Interviewer: The target is bacterial ferrous iron transport protein A: MDKKSAQNIEKPDTGSKSPESLKPLSDLPRESRAIVRYLRGGRGFSARLASMGVTPGVEVTVLQNFGRGPMIVTVRDTRIALGRGEAHKVLVEAL

The starting binder is an antibody Fv: VH: DVQLQESGPSLVKPSQTLSLTCSVTGDSVSSEDWSWIRKFPGNRLEYMGFVDFGGDTHYNPSLKSRISITRDTSKNQYYLDLNSVTTEDTATYYCANLLTGYWGQGTLVTVSA VL: DIVLTQSPATLSVTPGNSVSLSCRASQSDRIFIHWYQQKSHESPRLLIKYNRILASGIPSRFSGSGSGTDFTLSINSVETEDFGMYFCQQLNNDTYTFGGGTKLEIK

Predicted structure:
């Protein structure tokens, strides 16, 4: 199990922004653009998000975030609804 | 605003099942992950488990043989059942959303003969 | 599983001074830490999420930092309302763990 990465000892900028710039998708306001970096749920959560195209490296745009209820985002021009519990666990790098 | 409130007995006898209810207002129990946490005497916190937005459950491995977390979306409540309690289960029990930081006020449950 | 070790167990401070509280994970540099405050007879209050993000409504004198296995909660210019217990919590693959806590008390 990879509980650690040698990359985390070095500067975080191995061709991308620092891990310290990450935030949960649920924190992003409408019209925000972001890149998915980590999915922090279990195996079933990751598989479900992957089936909807939400995988590391993918750009998402927030269409709706009222702070409660589902978030609506676009991924590759497809609109998807994410439950709040899911959105909390999608760590992104805001653009 | 989201509010959580624990309810249930304050005294449970050893070997019985501890059953608690968390009532959620200001949000839907089906839209978030909802946890149970307990604080032992001596200020130690222990995560017990949660039910996710889809209804699946996740448990602390140390409790998995004794714990059940369920929900009722029509009442906007979720529940803790902890079987076969002993005096070591005496604690303050909280319902909470660990991802957003909303917690109930806590309820002390004493396990005593 | 991941163990979170908090130090010191108790920290005495005069209001107005700044402090740092430590949380060390037993493994994995992909650990994300939340920080909680719990005052006597109150529920825990989320201060910091995902290592460094200030939770809604939390004063800016609180900050989080750290990477790898070492994480820090800093409180600039401690106020009397800040005394109480502080817990770190890790979030990894639907598994949660709490540290043993640090008690912040008046010197």
């Amino acid at each position: 199990m990879d509980k650690k990465s040698a990359q985390n000892i070095e500067k975080p900028d191995t061709g991308s922004k620092s891990p310290e710039s990450l935030k949960p998708l649920s924190d992003l306001p409408r019209e925000s653009r972001a890149i998915v970096r980590y999915l922090r749920g279990g195996r079933g959560f990751s598989a479900r998000l992957a089936s909807m195209g939400v995988t590391p490296g993918v750009e998402v745009t927030v269409l709706q975030n009222f702070g409660r209820g589902p978030m609506i985002v676009t991924v590759r021009d497809t609109r998807i609804a994410l439950g709040r519990g899911e959105a909390h666990k999608v760590l992104v790098e805001a653009l | 605003d989201v509010q959580l409130q624990e309810s249930g007995p304050s005294l449970v006898k050893p070997s019985q099942t501890l059953s608690l209810t968390c009532s959620v207002t200001g949000d839907s129990v089906s839209s978030e992950d909802w946890s149970w946490i307990r604080k032992f005497p001596g200020n130690r916190l222990e995560y017990m488990g949660f039910v996710d937005f889809g209804g699946d459950t996740h448990y602390n491995p140390s409790l998995k043989s004794r714990i059940s977390i369920t929900r009722d979306t029509s009442k906007n409540q979720y529940y803790l059942d902890l079987n076969s309690v002993t005096t070591e289960d005496t604690a303050t029990y909280y319902c909470a959303n660990l991802l957003t930081g909303y917690w109930g006020q806590g309820t002390l449950v004493t396990v005593s003969a | 599983d991941i163990v979170l070790t908090q130090s010191p167990a108790t920290l005495s401070v005069t209001p107005g001074n700044s402090v740092s509280l430590s949380c060390r994970a037993s493994q994995s540099d992909r650990i994300f830490i939340h920080w909680y405050q719990q005052k006597s007879h109150e529920s825990p209050r989320l201060l910091i999420k995902y290592n460094r993000i200030l939770a809604s409504g939390i004063p800016s004198r609180f900050s989080g930092s750290g990477s790898g296995t070492d994480f820090t909660l800093s409180i600039n210019s401690v106020e009397t309302e800040d005394f109480g217990m502080y817990f770190c919590q890790q979030l990894n693959n639907d598994t949660y763990t709490f540290g043993g806590g640090t008690k912040l008390e008046i010197k």

Numbering runs sequentially along each chain. What does the site look like?

Designer: It is rich in basic residues. The heavy chain meets a target helix carrying R84, G85, E86, H88 and K89. The light chain covers the target's strand residues Y38 and L91, its R40–G42 loop and the stretch from E20 to D27. All structures and outcomes here are computed predictions rather than measurements.

Interviewer: Start with light F32→R. In CDR-L1, this phenylalanine rests against target Y38, R40 and L91.

Designer: That is expected to hurt badly, and the complex no longer has a reliable predicted arrangement. Arginine probably fails to replace the ring's nonpolar surface while bringing positive charge close to target R40.

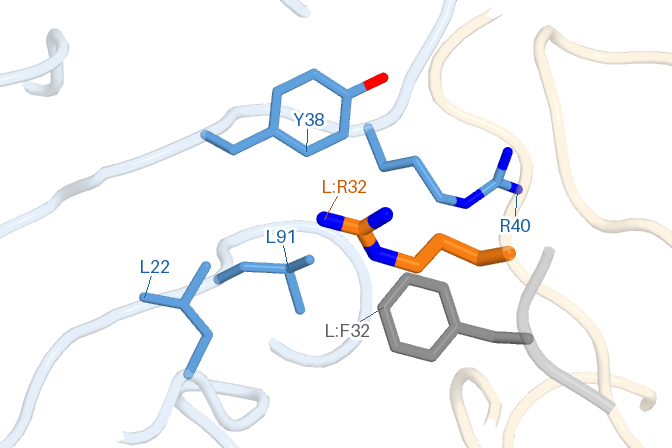
Light F32→R beside target Y38, R40 and L91, with the old side chain gray, the new one orange and target residues blue. These views use one predicted model apiece and draw its polar contacts as dashes; the text counts only contacts that most of the models share.

Interviewer: What about light R30→K, in the same loop? The arginine has a backbone hydrogen bond with target R40.

Designer: The calculation is indifferent, so the baseline stays. Lysine lies against target Y38 without that bond. Another long, positive side chain seems an adequate substitute.

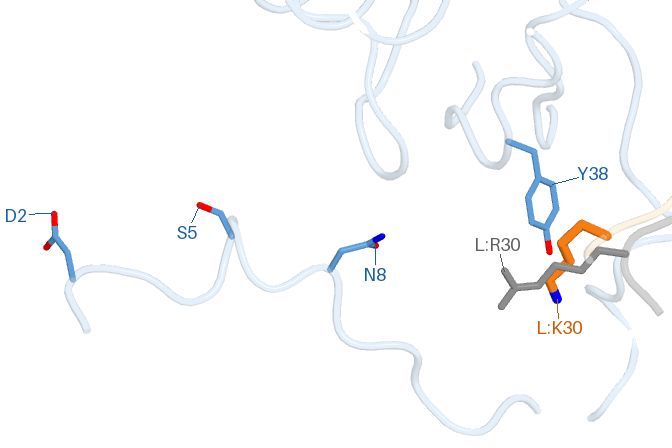
Light R30→K with target Y38, S5 and N8.

Interviewer: Heavy S31→D changes a CDR-H1 serine whose backbone hydrogen-bonds to the backbones of target R84 and G85.

Designer: The calculation favors it, and it becomes the baseline. Aspartate keeps the same bonds, so the contacts don't explain the gain. A short acid may suit these basic surroundings, though no salt bridge appears.

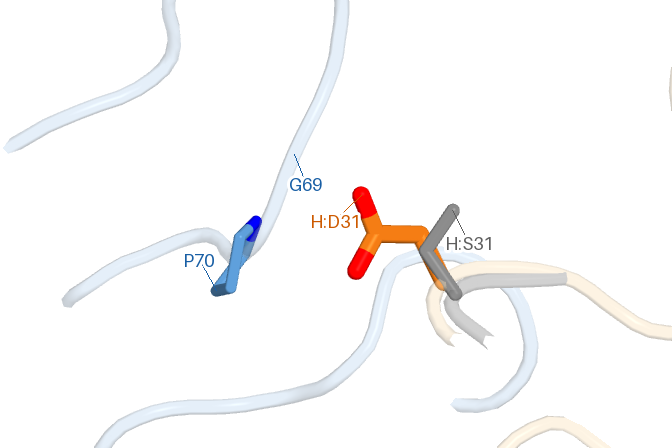
Heavy S31→D near target G69 and P70.

Interviewer: And light N51→I? That CDR-L2 asparagine has no consistent contact with the target.

Designer: This is expected to help, and it joins heavy D31 in the baseline. Isoleucine only grazes target P19, but light F32 now meets that proline too. A nonpolar side chain may improve the fit at this edge.

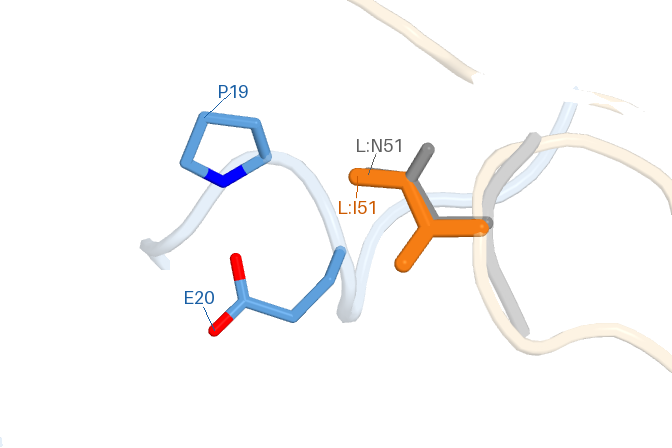
Light N51→I with target P19 and E20.

Interviewer: Next door is light R52→A. The arginine lies along target E20 and hydrogen-bonds to its backbone.

Designer: The prediction is essentially unchanged, and the baseline keeps arginine. Alanine hardly reaches E20. Target R40 loses its bond with light R30, but gains bonds with light F32 and H34 and contact with light Y50, which may compensate.

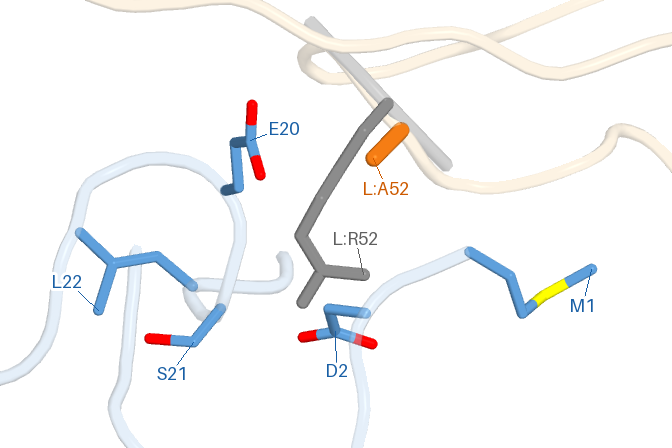
Light R52→A with target E20, S21 and L22.

Interviewer: In CDR-L3, light L91 now just brushes target R40 and K89. How does light L91→E fare?

Designer: It is disfavored by the calculation. Glutamate makes a salt bridge and a backbone hydrogen bond with R40, and light D94 pairs with K89. However, light F32 leaves target P19, and light R52 stops lying against target E20. The new bonds may not repay those losses and the cost of partly burying a charge.

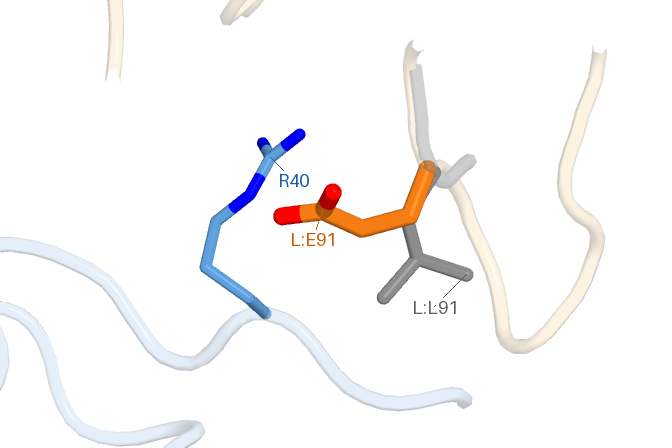
Light L91→E beside target R40, with the old binder laid onto the new pose.

Interviewer: Back in CDR-H1, heavy D33→S replaces an aspartate that forms a salt bridge with target K89.

Designer: The calculation strongly disfavors that and finds no dependable binding pose. Serine is small and polar but uncharged, which suggests that the charge pair is an anchor.

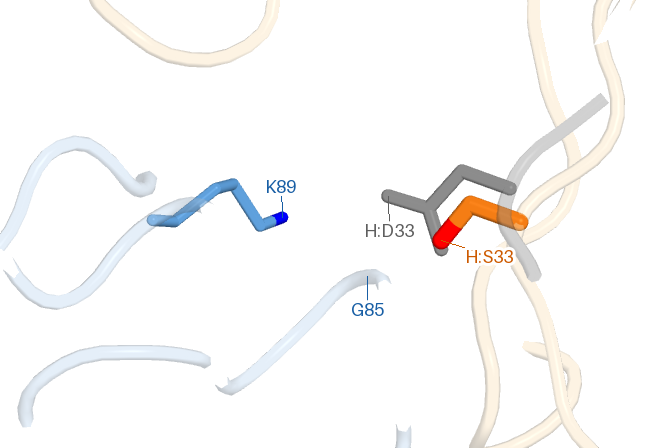
Heavy D33→S with target G85 and K89.

Interviewer: Its neighbor, heavy E32, sits against target R84 and hydrogen-bonds to H88. What does heavy E32→W do?

Designer: It is expected to hurt a great deal. Tryptophan covers R84, G85 and H88, but the hydrogen bond goes. So do heavy D31's bond to R84, heavy T100's contact with H88 and light R30's bond to R40. The bulky ring probably disturbs the fit while removing a useful negative charge.

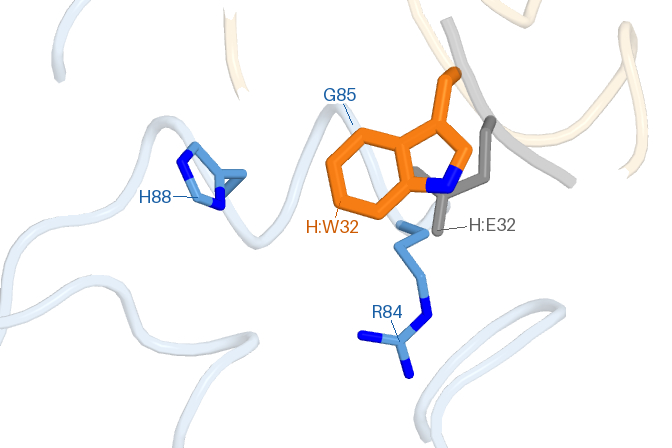
Heavy E32→W with target R84, G85 and H88.

Interviewer: Consider light L91→R, again replacing the leucine that skims target R40 and K89.

Designer: Heavily disfavored, with no trustworthy pose. Repulsion from those two positive residues is a likely cause. Since glutamate also falls short, an uncharged side chain may suit this spot best.

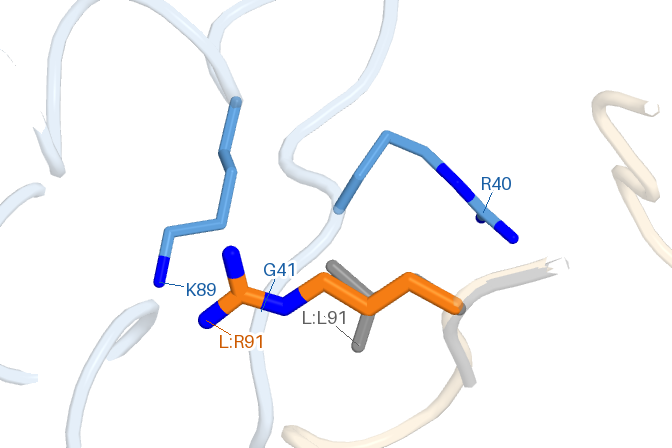
Light L91→R with target R40, G41 and K89, the variant laid onto the earlier design's pose.

Interviewer: How about light R30→F? In the current baseline, the arginine touches target Y38 as well as making its backbone bond with R40.

Designer: The expected harm is large. Phenylalanine keeps the Y38 contact and loses the bond. Lysine lost that bond without penalty, so the contacts alone don't account for this. Flexibility or positive charge may be what matters.

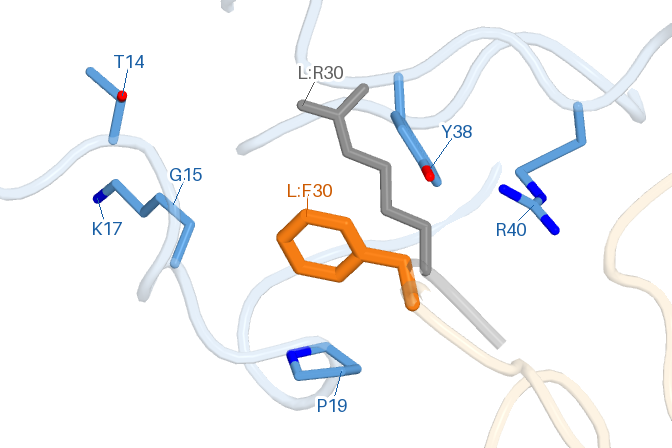
Light R30→F with target P19, Y38 and R40.

Interviewer: Heavy D31→Y puts a ring where aspartate makes backbone bonds to target R84 and G85.

Designer: The calculation finds little difference, and aspartate stays. Tyrosine preserves both bonds and adds contact with target G69 and P70. That extra surface may offset whatever the aspartate provides.

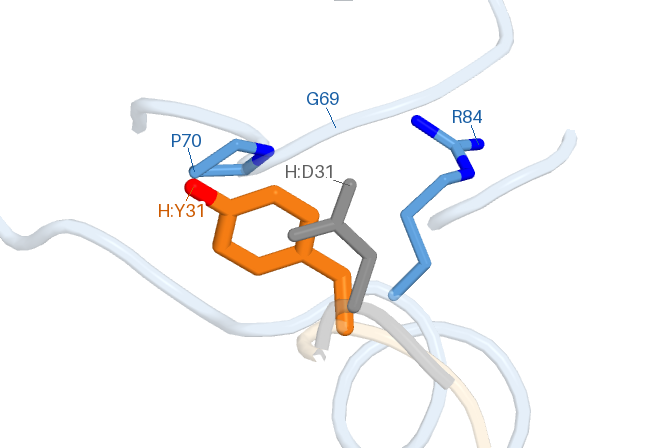
Heavy D31→Y with target G69, P70 and R84.

Interviewer: And heavy D31→E, starting from those same two backbone bonds?

Designer: That swap is expected to hurt. Glutamate retains both, reaches target G69 and P70, and hydrogen-bonds to G69's backbone. The contacts offer no explanation for the drop, but negative charge alone is evidently not enough here.

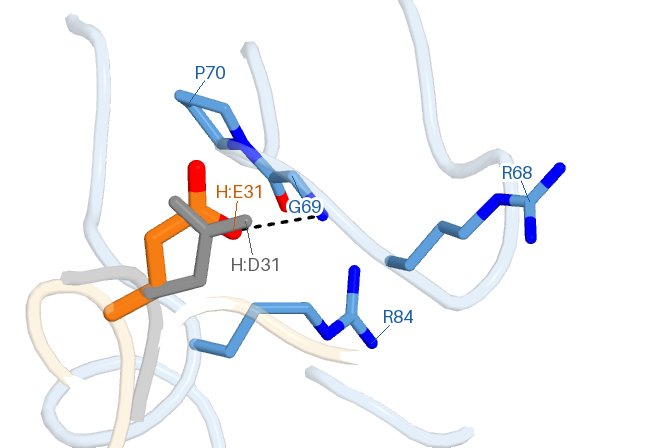
Heavy D31→E with target R68, G69, P70 and R84.

Interviewer: Heavy E32→R reverses the charge of the residue that touches target R84 and bonds to H88.

Designer: The calculation is strongly against it and cannot place the antibody with confidence. Arginine would face another arginine. Together with the tryptophan design, this suggests a need for a modestly sized acid that can accept a hydrogen bond.

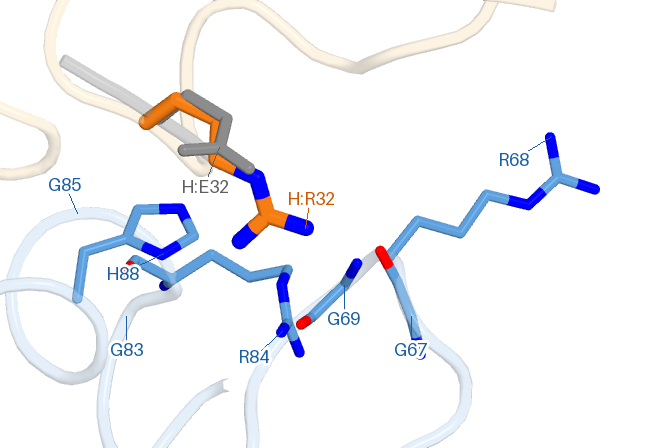
Heavy E32→R with target R84, G85 and H88, the variant laid onto the earlier design's pose.

Interviewer: What happens with heavy D31→L, given the aspartate's backbone bonds to target R84 and G85?

Designer: It is disfavored. Leucine touches target P70 and keeps only the G85 bond. With aspartate and tyrosine ahead of serine, glutamate and leucine, neither charge nor size gives a simple rule for this position.

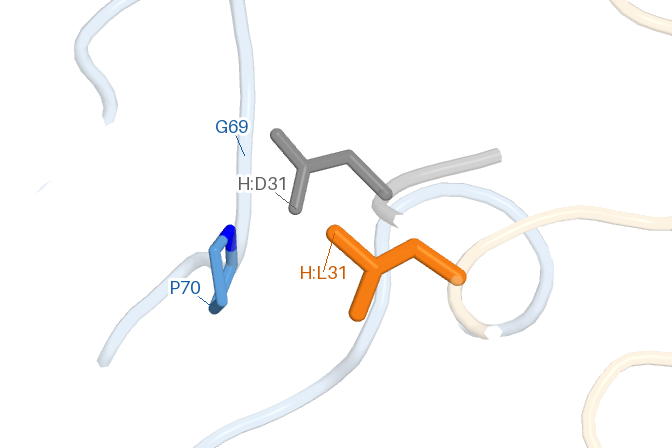
Heavy D31→L with target G69 and P70.

Interviewer: Light D94→H changes the CDR-L3 aspartate that hydrogen-bonds to the backbone of target G42.

Designer: Expect that to hurt. Histidine makes only glancing contact with target S5 and G42, although light N93 now touches G41 and bonds to its backbone. Aspartate is probably the better partner for this glycine loop, and in some designs it also reaches target K89.

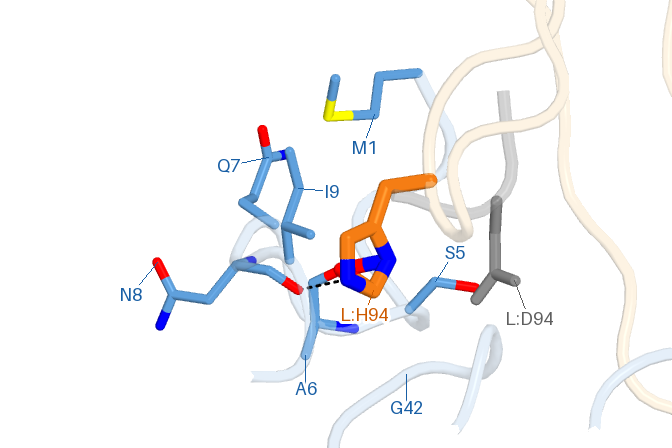
Light D94→H with target S5 and G42, the old binder laid onto the new pose.

Interviewer: Heavy F50, in CDR-H2, makes no lasting contact with the target. What about heavy F50→T?

Designer: The calculation disfavors it. Threonine makes none either, while light L91 settles against target R40. Any cost is presumably indirect, perhaps because the ring supports neighboring binding loops.

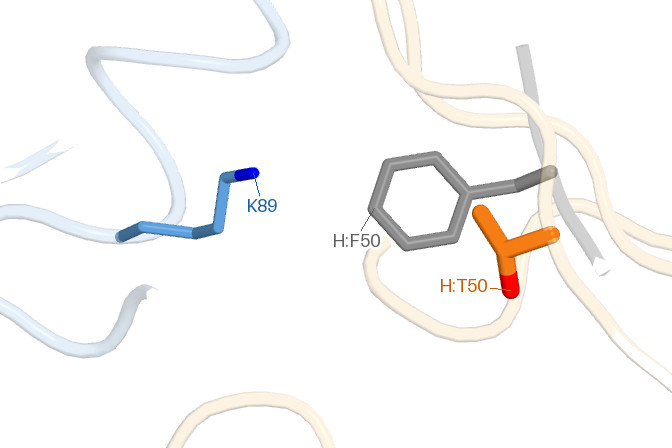
Heavy F50→T near target K89.

Interviewer: And heavy F50→M, a larger replacement than threonine for that noncontacting ring?

Designer: It too is expected to hurt. Methionine stays clear of the target. Light D94 gains a salt bridge with target K89, while light F32 loses target P19. Both swaps fit the idea that the ring's shape matters within the antibody.

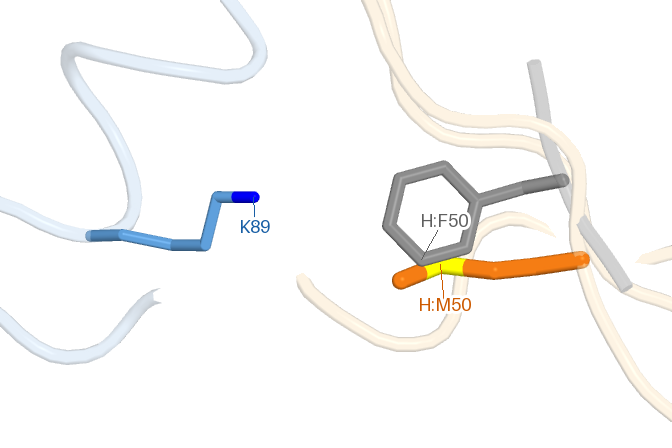
Heavy F50→M near target K89.

Interviewer: Also in CDR-H2 is heavy F53→I. In the baseline, this phenylalanine leans on target R48 and E86.

Designer: The swap is favored by the calculation and becomes the baseline. Isoleucine keeps E86 and trades R48 for G83, while light F32 loses target P19. The smaller, branched side chain may fit better at the start of the target helix.

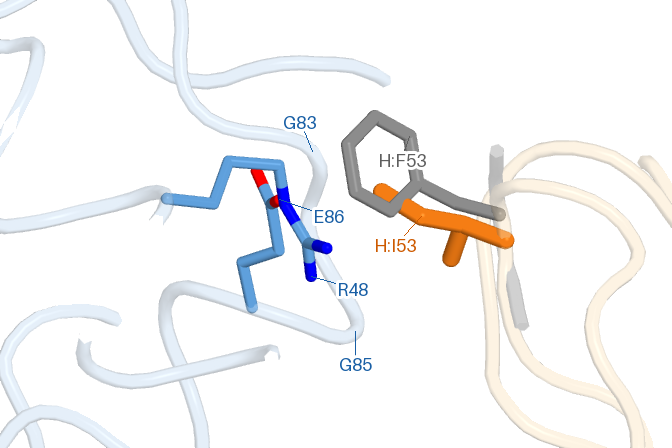
Heavy F53→I with target R48, G83, G85 and E86.

Interviewer: Which design comes out best overall?

Designer: The one combining heavy S31→D/F53→I with light N51→I. It is strongly favored over the start, and its interface is predicted with confidence. Its sequence is: VH: DVQLQESGPSLVKPSQTLSLTCSVTGDSVSDEDWSWIRKFPGNRLEYMGFVDIGGDTHYNPSLKSRISITRDTSKNQYYLDLNSVTTEDTATYYCANLLTGYWGQGTLVTVSA VL: DIVLTQSPATLSVTPGNSVSLSCRASQSDRIFIHWYQQKSHESPRLLIKYIRILASGIPSRFSGSGSGTDFTLSINSVETEDFGMYFCQQLNNDTYTFGGGTKLEIK

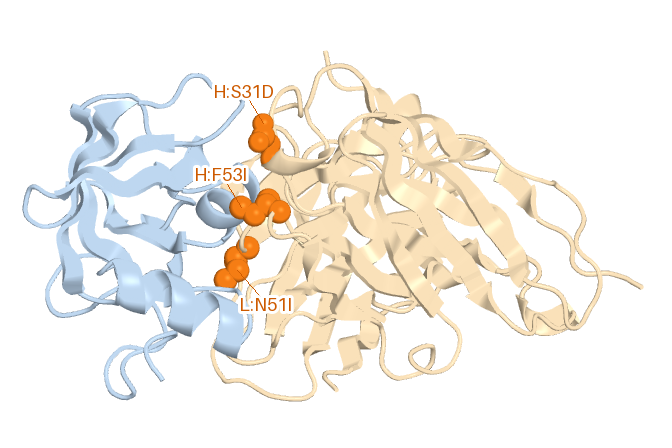
The final complex, with the target pale blue, the binder pale orange and side chains that differ from the start as orange spheres.

Interviewer: So what does this target want from a binder?

Designer: The predictions favor acids facing its basic helix, with heavy D33 paired to target K89 and heavy E32 meeting R84 and H88. They also favor aromatic light F32 against target Y38, R40 and L91. Every swap tried at those positions is expected to hurt greatly.

Around that core, they favor aspartate or tyrosine at heavy 31, aspartate at light 94, arginine or lysine at light 30, and leucine over a charged residue at light 91. Isoleucine is preferred at heavy 53 and light 51, and heavy F50 is worth keeping despite its lack of contact. Light 52 tolerates alanine.

Heavy L99 and T100 near target H88, light Y50 against target P24 and L91, light I53 against target K23 and light K49 paired with target D27 also contribute contacts, though their preferences are untested.

The predictions argue against new positive charge facing target R40, R84 or K89, and against bulky rings at heavy 32 or light 30. They also caution against judging a swap by its new bonds alone, since glutamate at heavy 31 or light 91 adds bonds and is still disfavored.